The starting design was a 120-residue nanobody directed at a DUF3244 domain-containing protein, and it sat with its CDR2 alongside one of the target's strands.

Target sequence: MKEVSLPAAIVHLSVVLPRFSEVGSYNVNVSKDKTGSQIIATGAGNAVERDGGKVSVNVMLDLRAAKPGAYFLATVRGTDNGTYYYPLKIN

Starting nanobody: QVQLQESGGGLVQAGGSLRLSCAASGRTDSLHSTAWFRQTPGKEREFVAAIIPSAEILLYADSVKGRLTISRGNAKNTVSLQMNVLKPDDTAVYYCAAKRSASVRTYEYWGQGTQVTVSS

Structure prediction before any mutation:
């Protein structure tokens, strides 16, 4: 299970992207649903190759105004908007 | 039950480095996340960093971004906190904590803490 828990604070994330992900520009969004509407936080980062051929991106998210509850964390590839979702709890 | 034991604290000059370790024992197979917190006397416990292994996500408080790095340790069931370019403001007791589920608001398991003192 890939559920993610984040505090309602300013956080810096390092996210290892799915296998075969491209390096380059990504956005990481927090939203109420998977439709891409009602984004409550977003951060941008440049994904780079790390040890073992894994690709990861670092972003900052400001979650201080988020109410506790269920959300989605999404990684969005800049070149084509390819999107991967995680179920997210903000505590 | 899960038990957590911190190690690696000590006295270091400003600009220096320390590596803290947190060893977990007991029923560790279902832990959702392991985190580091720190506390100075008279202040509330402050979140520092966490690792969520199943999602391969690391997270850091804004105050420590770029200087502290959380990772899996070399030994089984260990988590490390590498602390670089230490400042006097980093002086605190550092606690390892863990929880079993994303839905739990607070961390359920805590170590006894390890003192880090950074001299100017």
């Amino acid at each position: 299970m890939k559920e993610v828990s984040l505090p309602a604070a300013i956080v810096h994330l390092s996210v290892v992207l799915p296998r075969f992900s491209e390096v380059g520009s990504y956005n990481v969004n927090v939203s109420k649903d998977k439709t891409g509407s009602q984004i409550i936080a977003t951060g941008a980062g440049n994904a780079v190759e790390r040890d073992g051929g894994k690709v990861s991106v670092n972003v900052m998210l400001d979650l201080r105004a988020a109410k506790p509850g269920a959300y989605f964390l999404a990684t969005v590839r800049g070149t084509d908007n390819g999107t991967y979702y995680y179920p997210l709890k903000i505590n | 039950q899960v038990q957590l034991q911190e190690s690696g604290g000590g006295l270091v000059q400003a600009g220096g480095s320390l590596r803290l370790s947190c060893a977990a024992s007991g029923r560790t197979d279902s832990l959702h996340s392991t985190a580091w917190f720190r506390q100075t006397p008279g202040k509330e416990r402050e979140f520092v960093a966490a690792i969520i292994p199943s999602a391969e996500i690391l997270l850091y408080a804004d105050s420590v971004k770029g200087r502290l790095t959380i990772s899996r340790g070399n030994a089984k069931n260990t988590v490390s906190l590498q602390m670089n370019v230490l400042k006097p403001d980093d002086t605190a007791v550092y606690y390892c904590a863990a929880k079993r589920s994303a839905s739990v608001r607070t961390y359920e398991y805590w170590g006894q803490g390890t003192q880090v003192t950074v001299s100017s």

Numbering runs sequentially along each chain, not by an antibody scheme. Every structure here, like every gain, loss and tie, is a computational estimate rather than a measurement.

The binder's Glu56, Leu58 and Tyr60 made backbone hydrogen bonds with the target's Val16, Ser14 and His12, pairing like neighboring strands of a sheet. Binder Ile52, Ala55, Ile57 and Leu59 lay against a hydrophobic patch including target Val4, Leu6, Pro7, Val15 and Tyr86, while CDR3 reached target Glu3, Ser5 and Asn91. Each trial edited the best design so far, the incumbent.

## Trial 1: S54D/L58V

In CDR2, Ser54 grazed the target's Met1 and Lys2, and Leu58 paired with and rested on its Ser14. Predicted affinity rose, making this the incumbent. Val58 kept both contacts, and Asp54 only brushed Lys2. Elsewhere, binder His32, Leu59 and Lys99 gained contacts with target Ser5, Leu13 and Asn91, respectively. Valine's preference for strands may have helped, though the edits were not separated.

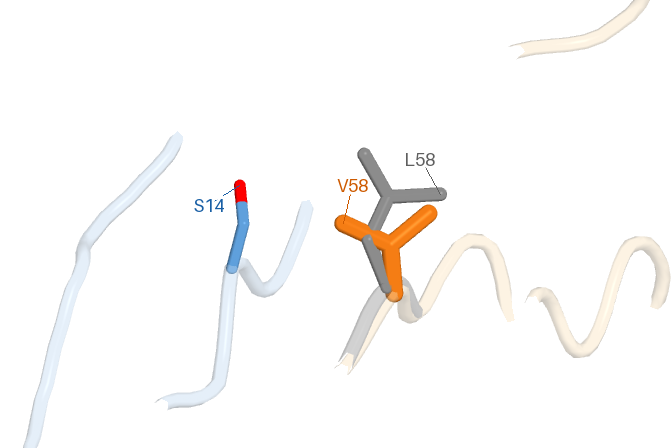
L58V beside target Ser14, with the old side chain gray, the new one orange and target residues blue. The close-ups each come from a single predicted structure, whose polar contacts are dashed; only those that persist from model to model count as bonds in the text.

## Trial 2: H32Y/E56D

His32, in CDR1, touched target Val4 and hydrogen-bonded to Ser5; Glu56 lay on target Val16 and formed a salt bridge with Lys54. The variant came out far behind in the prediction, without a reliable placement on the target. Tyrosine may have been too large, or aspartate too short.

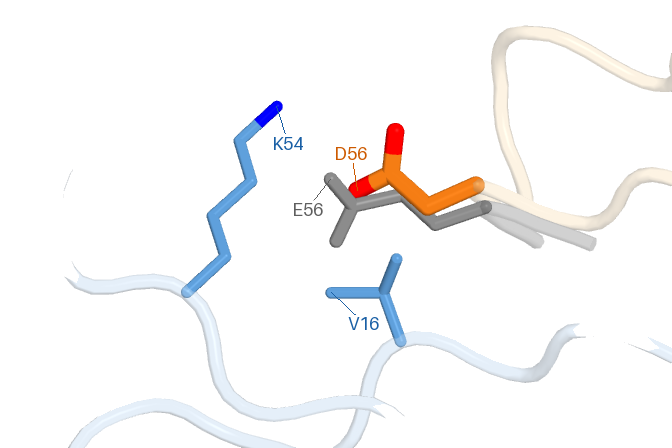
E56D with target Val16 and Lys54.

## Trial 3: E56K

This edit reversed the charge of Glu56, the partner of target Lys54. Predicted affinity hardly moved, and the incumbent stayed. Lys56 lost the salt bridge but kept the backbone bond and packing with target Val16, suggesting that the charge pair was dispensable.

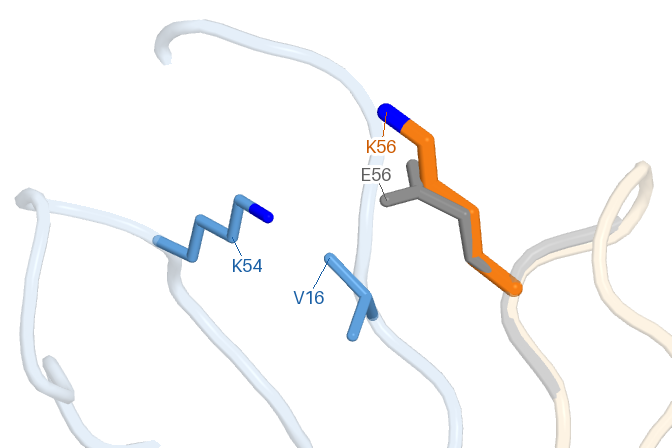
E56K with target Val16 and Lys54.

## Trial 4: A55E/L59F

Both CDR2 residues faced hydrophobic surface: Ala55 met target Tyr86, and Leu59 met Leu6, Pro7 and Leu13. The pair was computed to be highly unfavorable and gave no trustworthy complex. A charge beside the tyrosine or a ring in leucine's place could each have been responsible.

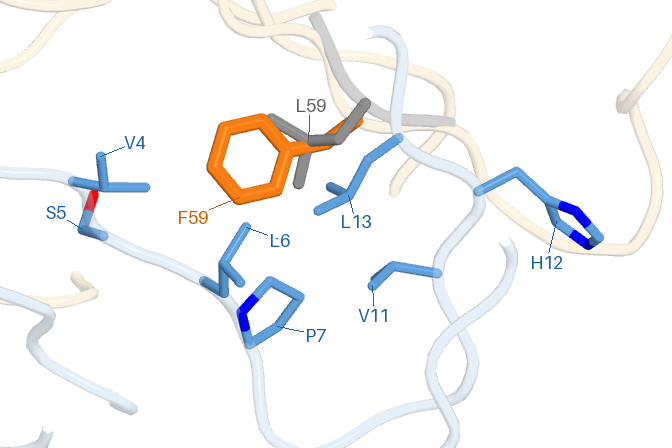
L59F, laid onto the earlier design's pose, with target Leu6, Pro7, Val11 and Leu13.

## Trial 5: I52L/V58T

Ile52 rested on target Val4, and Val58 paired with target Ser14. By the model, the variant was much less likely to bind, and its position was uncertain. Both swaps roughly preserve size, so branching at 52 or nonpolar character at 58 may matter.

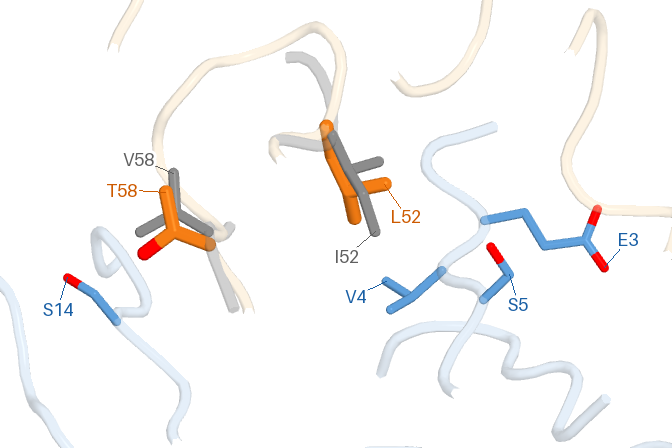
I52L/V58T, laid onto the earlier design's pose, near target Val4 and Ser14.

## Trial 6: E56A

Here Glu56, which spanned target Val16 and Lys54, was cut back to a methyl group. Predicted affinity fell sharply, and no dependable pose emerged. Since lysine had been tolerated, the position probably needs a long side chain to cover Val16, whatever its charge.

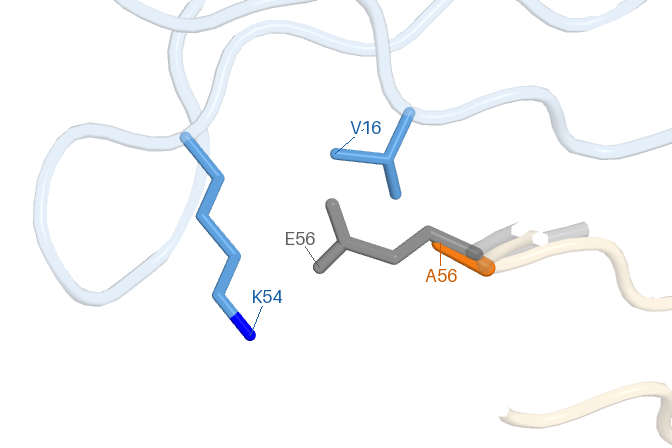
E56A with target Val16 and Lys54.

## Trial 7: S103D

Ser103, in CDR3, hydrogen-bonded to target Lys89. The edit came out level in the prediction and was not kept. Asp103 formed a salt bridge with Lys89 but also approached the target's negative Glu3, so attraction and repulsion may have canceled.

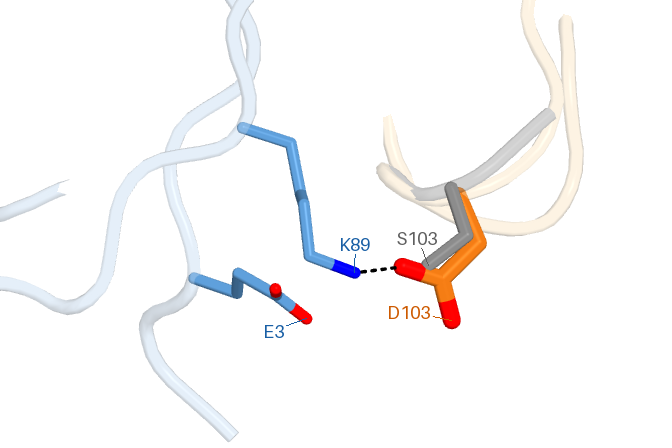
S103D with target Glu3 and Lys89.

## Trial 8: A55R/S103R

Arginines replaced Ala55, against target Tyr86, and Ser103, bonded to target Lys89. The result was expected to be a much weaker binder and could not be placed with confidence. Crowding at 55 and repulsion from Lys89 were both plausible.

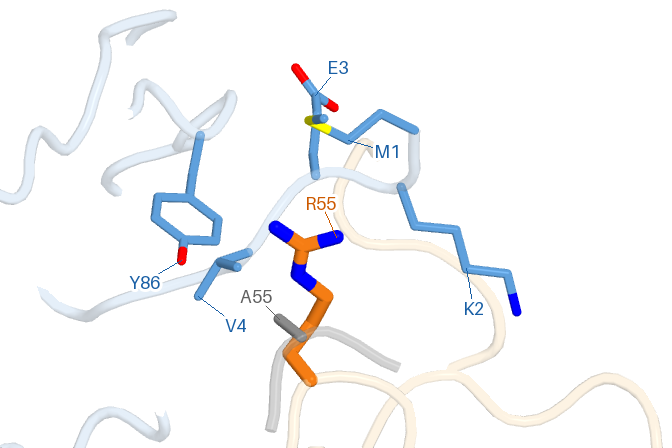
A55R with target Lys2, Val4 and Tyr86.

## Trial 9: I52V/K99R

Ile52 contacted target Val4, while Lys99, in CDR3, hydrogen-bonded to target Ser5 and Asn91. Together the edits were computed to be strongly unfavorable, leaving the pose unresolved. Valine offers less hydrophobic surface and arginine has a different bonding geometry; either could have mattered.

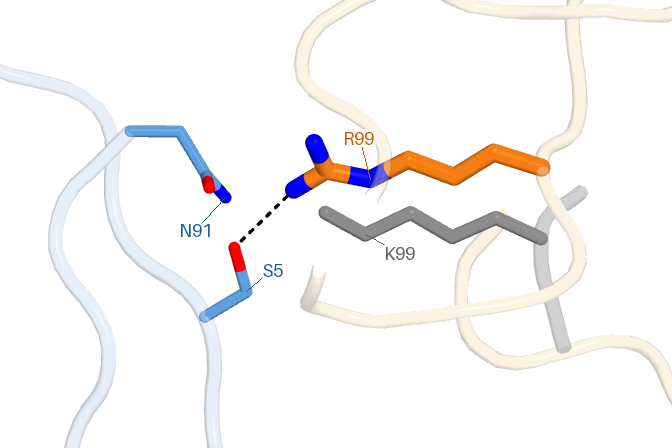
K99R with target Ser5 and Asn91.

## Trial 10: I52E/R105K

Ile52 sat against target Val4, whereas CDR3's Arg105 only skimmed target Asn91. Predicted affinity dropped steeply, with no convincing arrangement of the chains. A carboxylate facing Val4, near target Glu3, seems the likelier cause, although it was not tested alone.

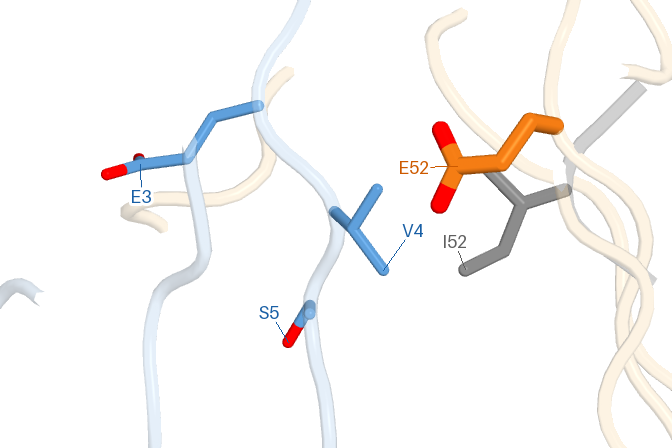
I52E with target Glu3, Val4 and Ser5.

## Trial 11: V104A

Val104, in CDR3, made only glancing contact with target Asn91. The variant came out ahead in the prediction and became the incumbent. Ala104 was just as peripheral, while binder His32 lost its packing on target Val4 and its bond to Ser5, and Lys99 its bond to Asn91. These contacts do not explain the gain.

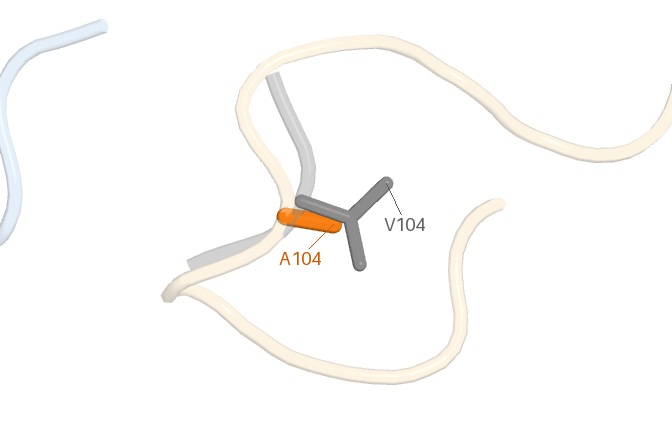
V104A, with no target residue close enough to draw.

## Trial 12: L59F

Leu59, now edited alone, nestled against target Leu6 and Leu13. By the model, binding became far less likely. Phe59 kept those neighbors and added target Pro7 and Val11, but binder Ser103 lost its bond to target Lys89. The larger ring may have pushed the interface out of position: touching more residues need not mean fitting better.

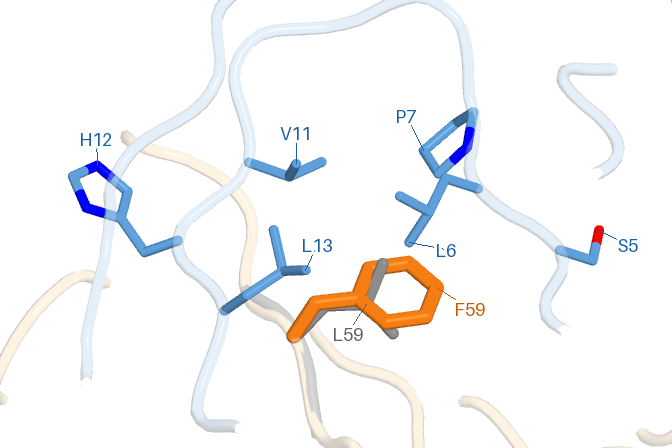
L59F with target Leu6, Pro7, Val11 and Leu13.

## Trial 13: I57L

Ile57 reached from CDR2 to target Val4, Val15 and Tyr86. Its isomer was expected to make a far weaker binder, and no reliable pose was found. Isoleucine branches closer to the backbone than leucine, which probably suits both the strand and the shape of this patch.

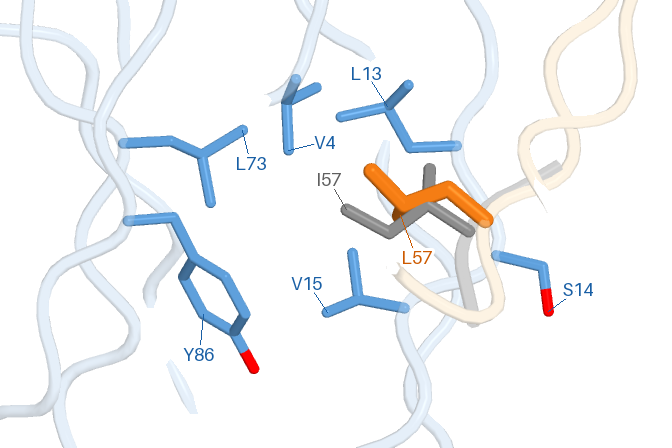
I57L with target Val4, Leu13, Val15 and Tyr86.

## Trial 14: V58L/S103D

Val58 paired with target Ser14, and Ser103 bonded to target Lys89. This combination finished far behind in the prediction. Leu58 kept the pairing, and Asp103 again bridged to Lys89 while sitting near target Glu3. Because S103D had been neutral on an earlier incumbent, suspicion falls on losing the strand-friendly valine, consistent with trial 1.

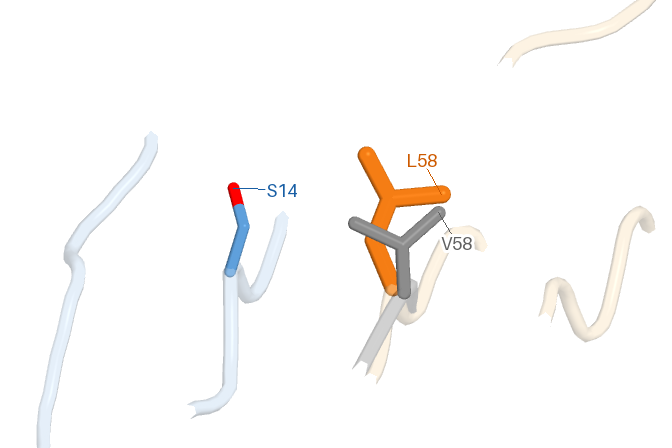
V58L with target Ser14.

## Trial 15: A55W

The small Ala55, tucked against target Tyr86, became the largest residue. Predicted affinity fell a long way, and the binder's placement was doubtful. With the earlier glutamate and arginine variants, this suggests little spare room here.

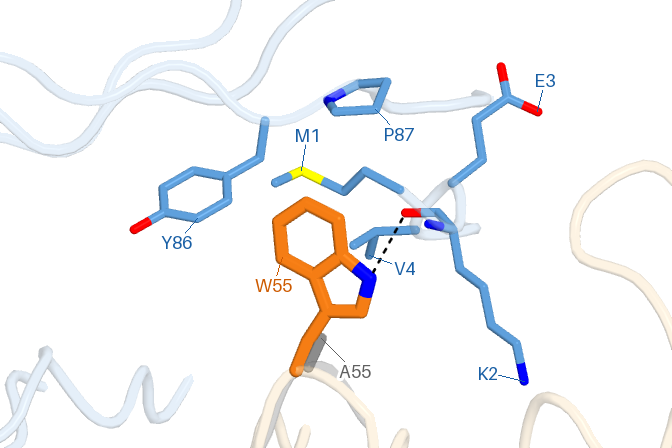
A55W with target Lys2, Val4, Tyr86 and Pro87.

## Trial 16: S103R

Ser103, the hydrogen-bond partner of target Lys89, became arginine with no accompanying edit. This was computed to be very unfavorable, yielding no credible complex. A long, positive side chain probably repels or crowds Lys89, which could by itself account for trial 8.

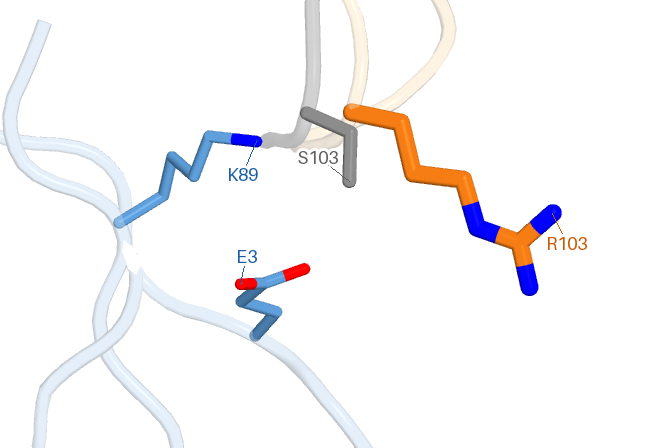
S103R with target Glu3 and Lys89.

## Trial 17: H32I/L59Y

In the incumbent, His32 bonded to the backbone of target Glu3 and leaned on Ser5; Leu59 touched target Leu6 and Leu13. The variant was much less likely to bind, by the model, and lacked a well-defined pose. Isoleucine cannot make histidine's side-chain hydrogen bond, and tyrosine may have been too bulky, as phenylalanine seemed to be.

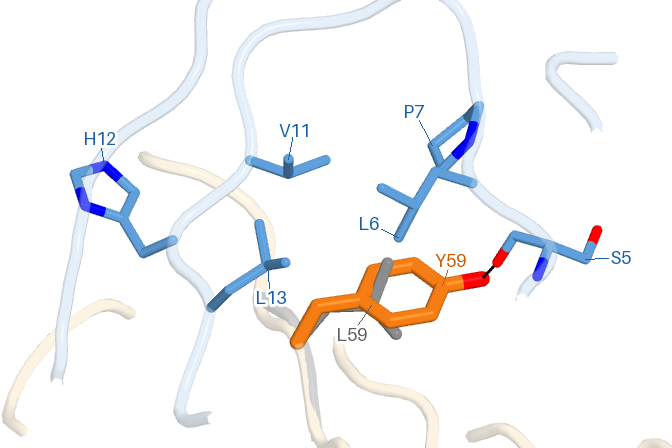
L59Y with target Leu6, Pro7, Val11 and Leu13.

## Trial 18: P53F

Pro53, in CDR2, had no lasting contact with the target. The variant was expected to be a stronger binder and took over as incumbent. Phe53 made no consistent contact either, so the cause is unclear; replacing proline may have let the loop settle differently.

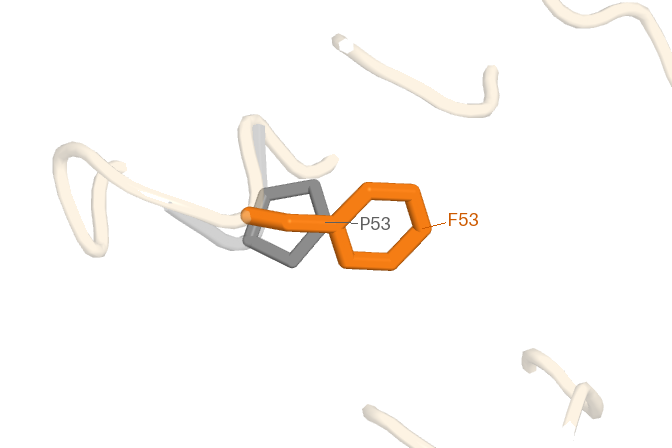
P53F, with no target residue close enough to draw.

## The resulting design

The best design carried P53F/S54D/L58V/V104A. It came out far ahead of the start in the prediction, with a confidently modelled interface.

Final nanobody: QVQLQESGGGLVQAGGSLRLSCAASGRTDSLHSTAWFRQTPGKEREFVAAIIFDAEIVLYADSVKGRLTISRGNAKNTVSLQMNVLKPDDTAVYYCAAKRSASARTYEYWGQGTQVTVSS

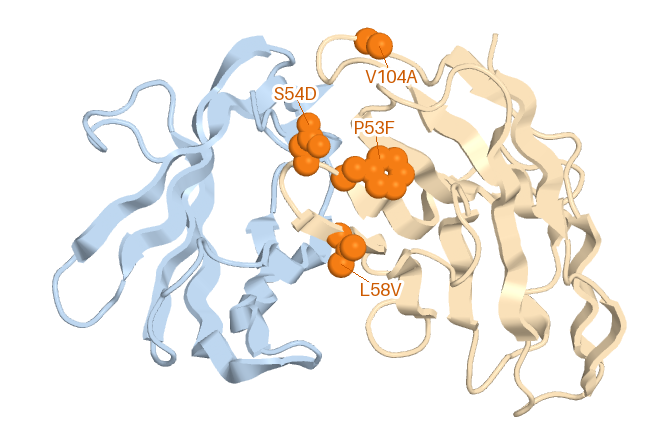
The whole final complex, with the target pale blue, the binder pale orange and side chains that differ from the start as orange spheres.

## What this target wants

The predictions favor strand pairing between binder positions 56, 58 and 60 and target Val16, Ser14 and His12. Position 56 appears to need length more than a particular charge, and 58 probably prefers valine. On the hydrophobic patch, they favor a close fit: small Ala55 against target Tyr86, Ile57 against Val4, Leu13, Val15 and Tyr86, and Leu59 against Leu6, Pro7 and Leu13. Binder Ile52, His32 and Lys99 look worth keeping for their contacts with target Val4, Glu3 and Ser5, though none was edited alone.

Opposite target Lys89, serine or aspartate at 103 suited the model. Positions 53 and 104, despite having little contact, offered predicted gains. The substitutions to avoid, by these predictions, are bulk at 55, alanine at 56, leucine at 57, aromatic rings at 59 and arginine at 103.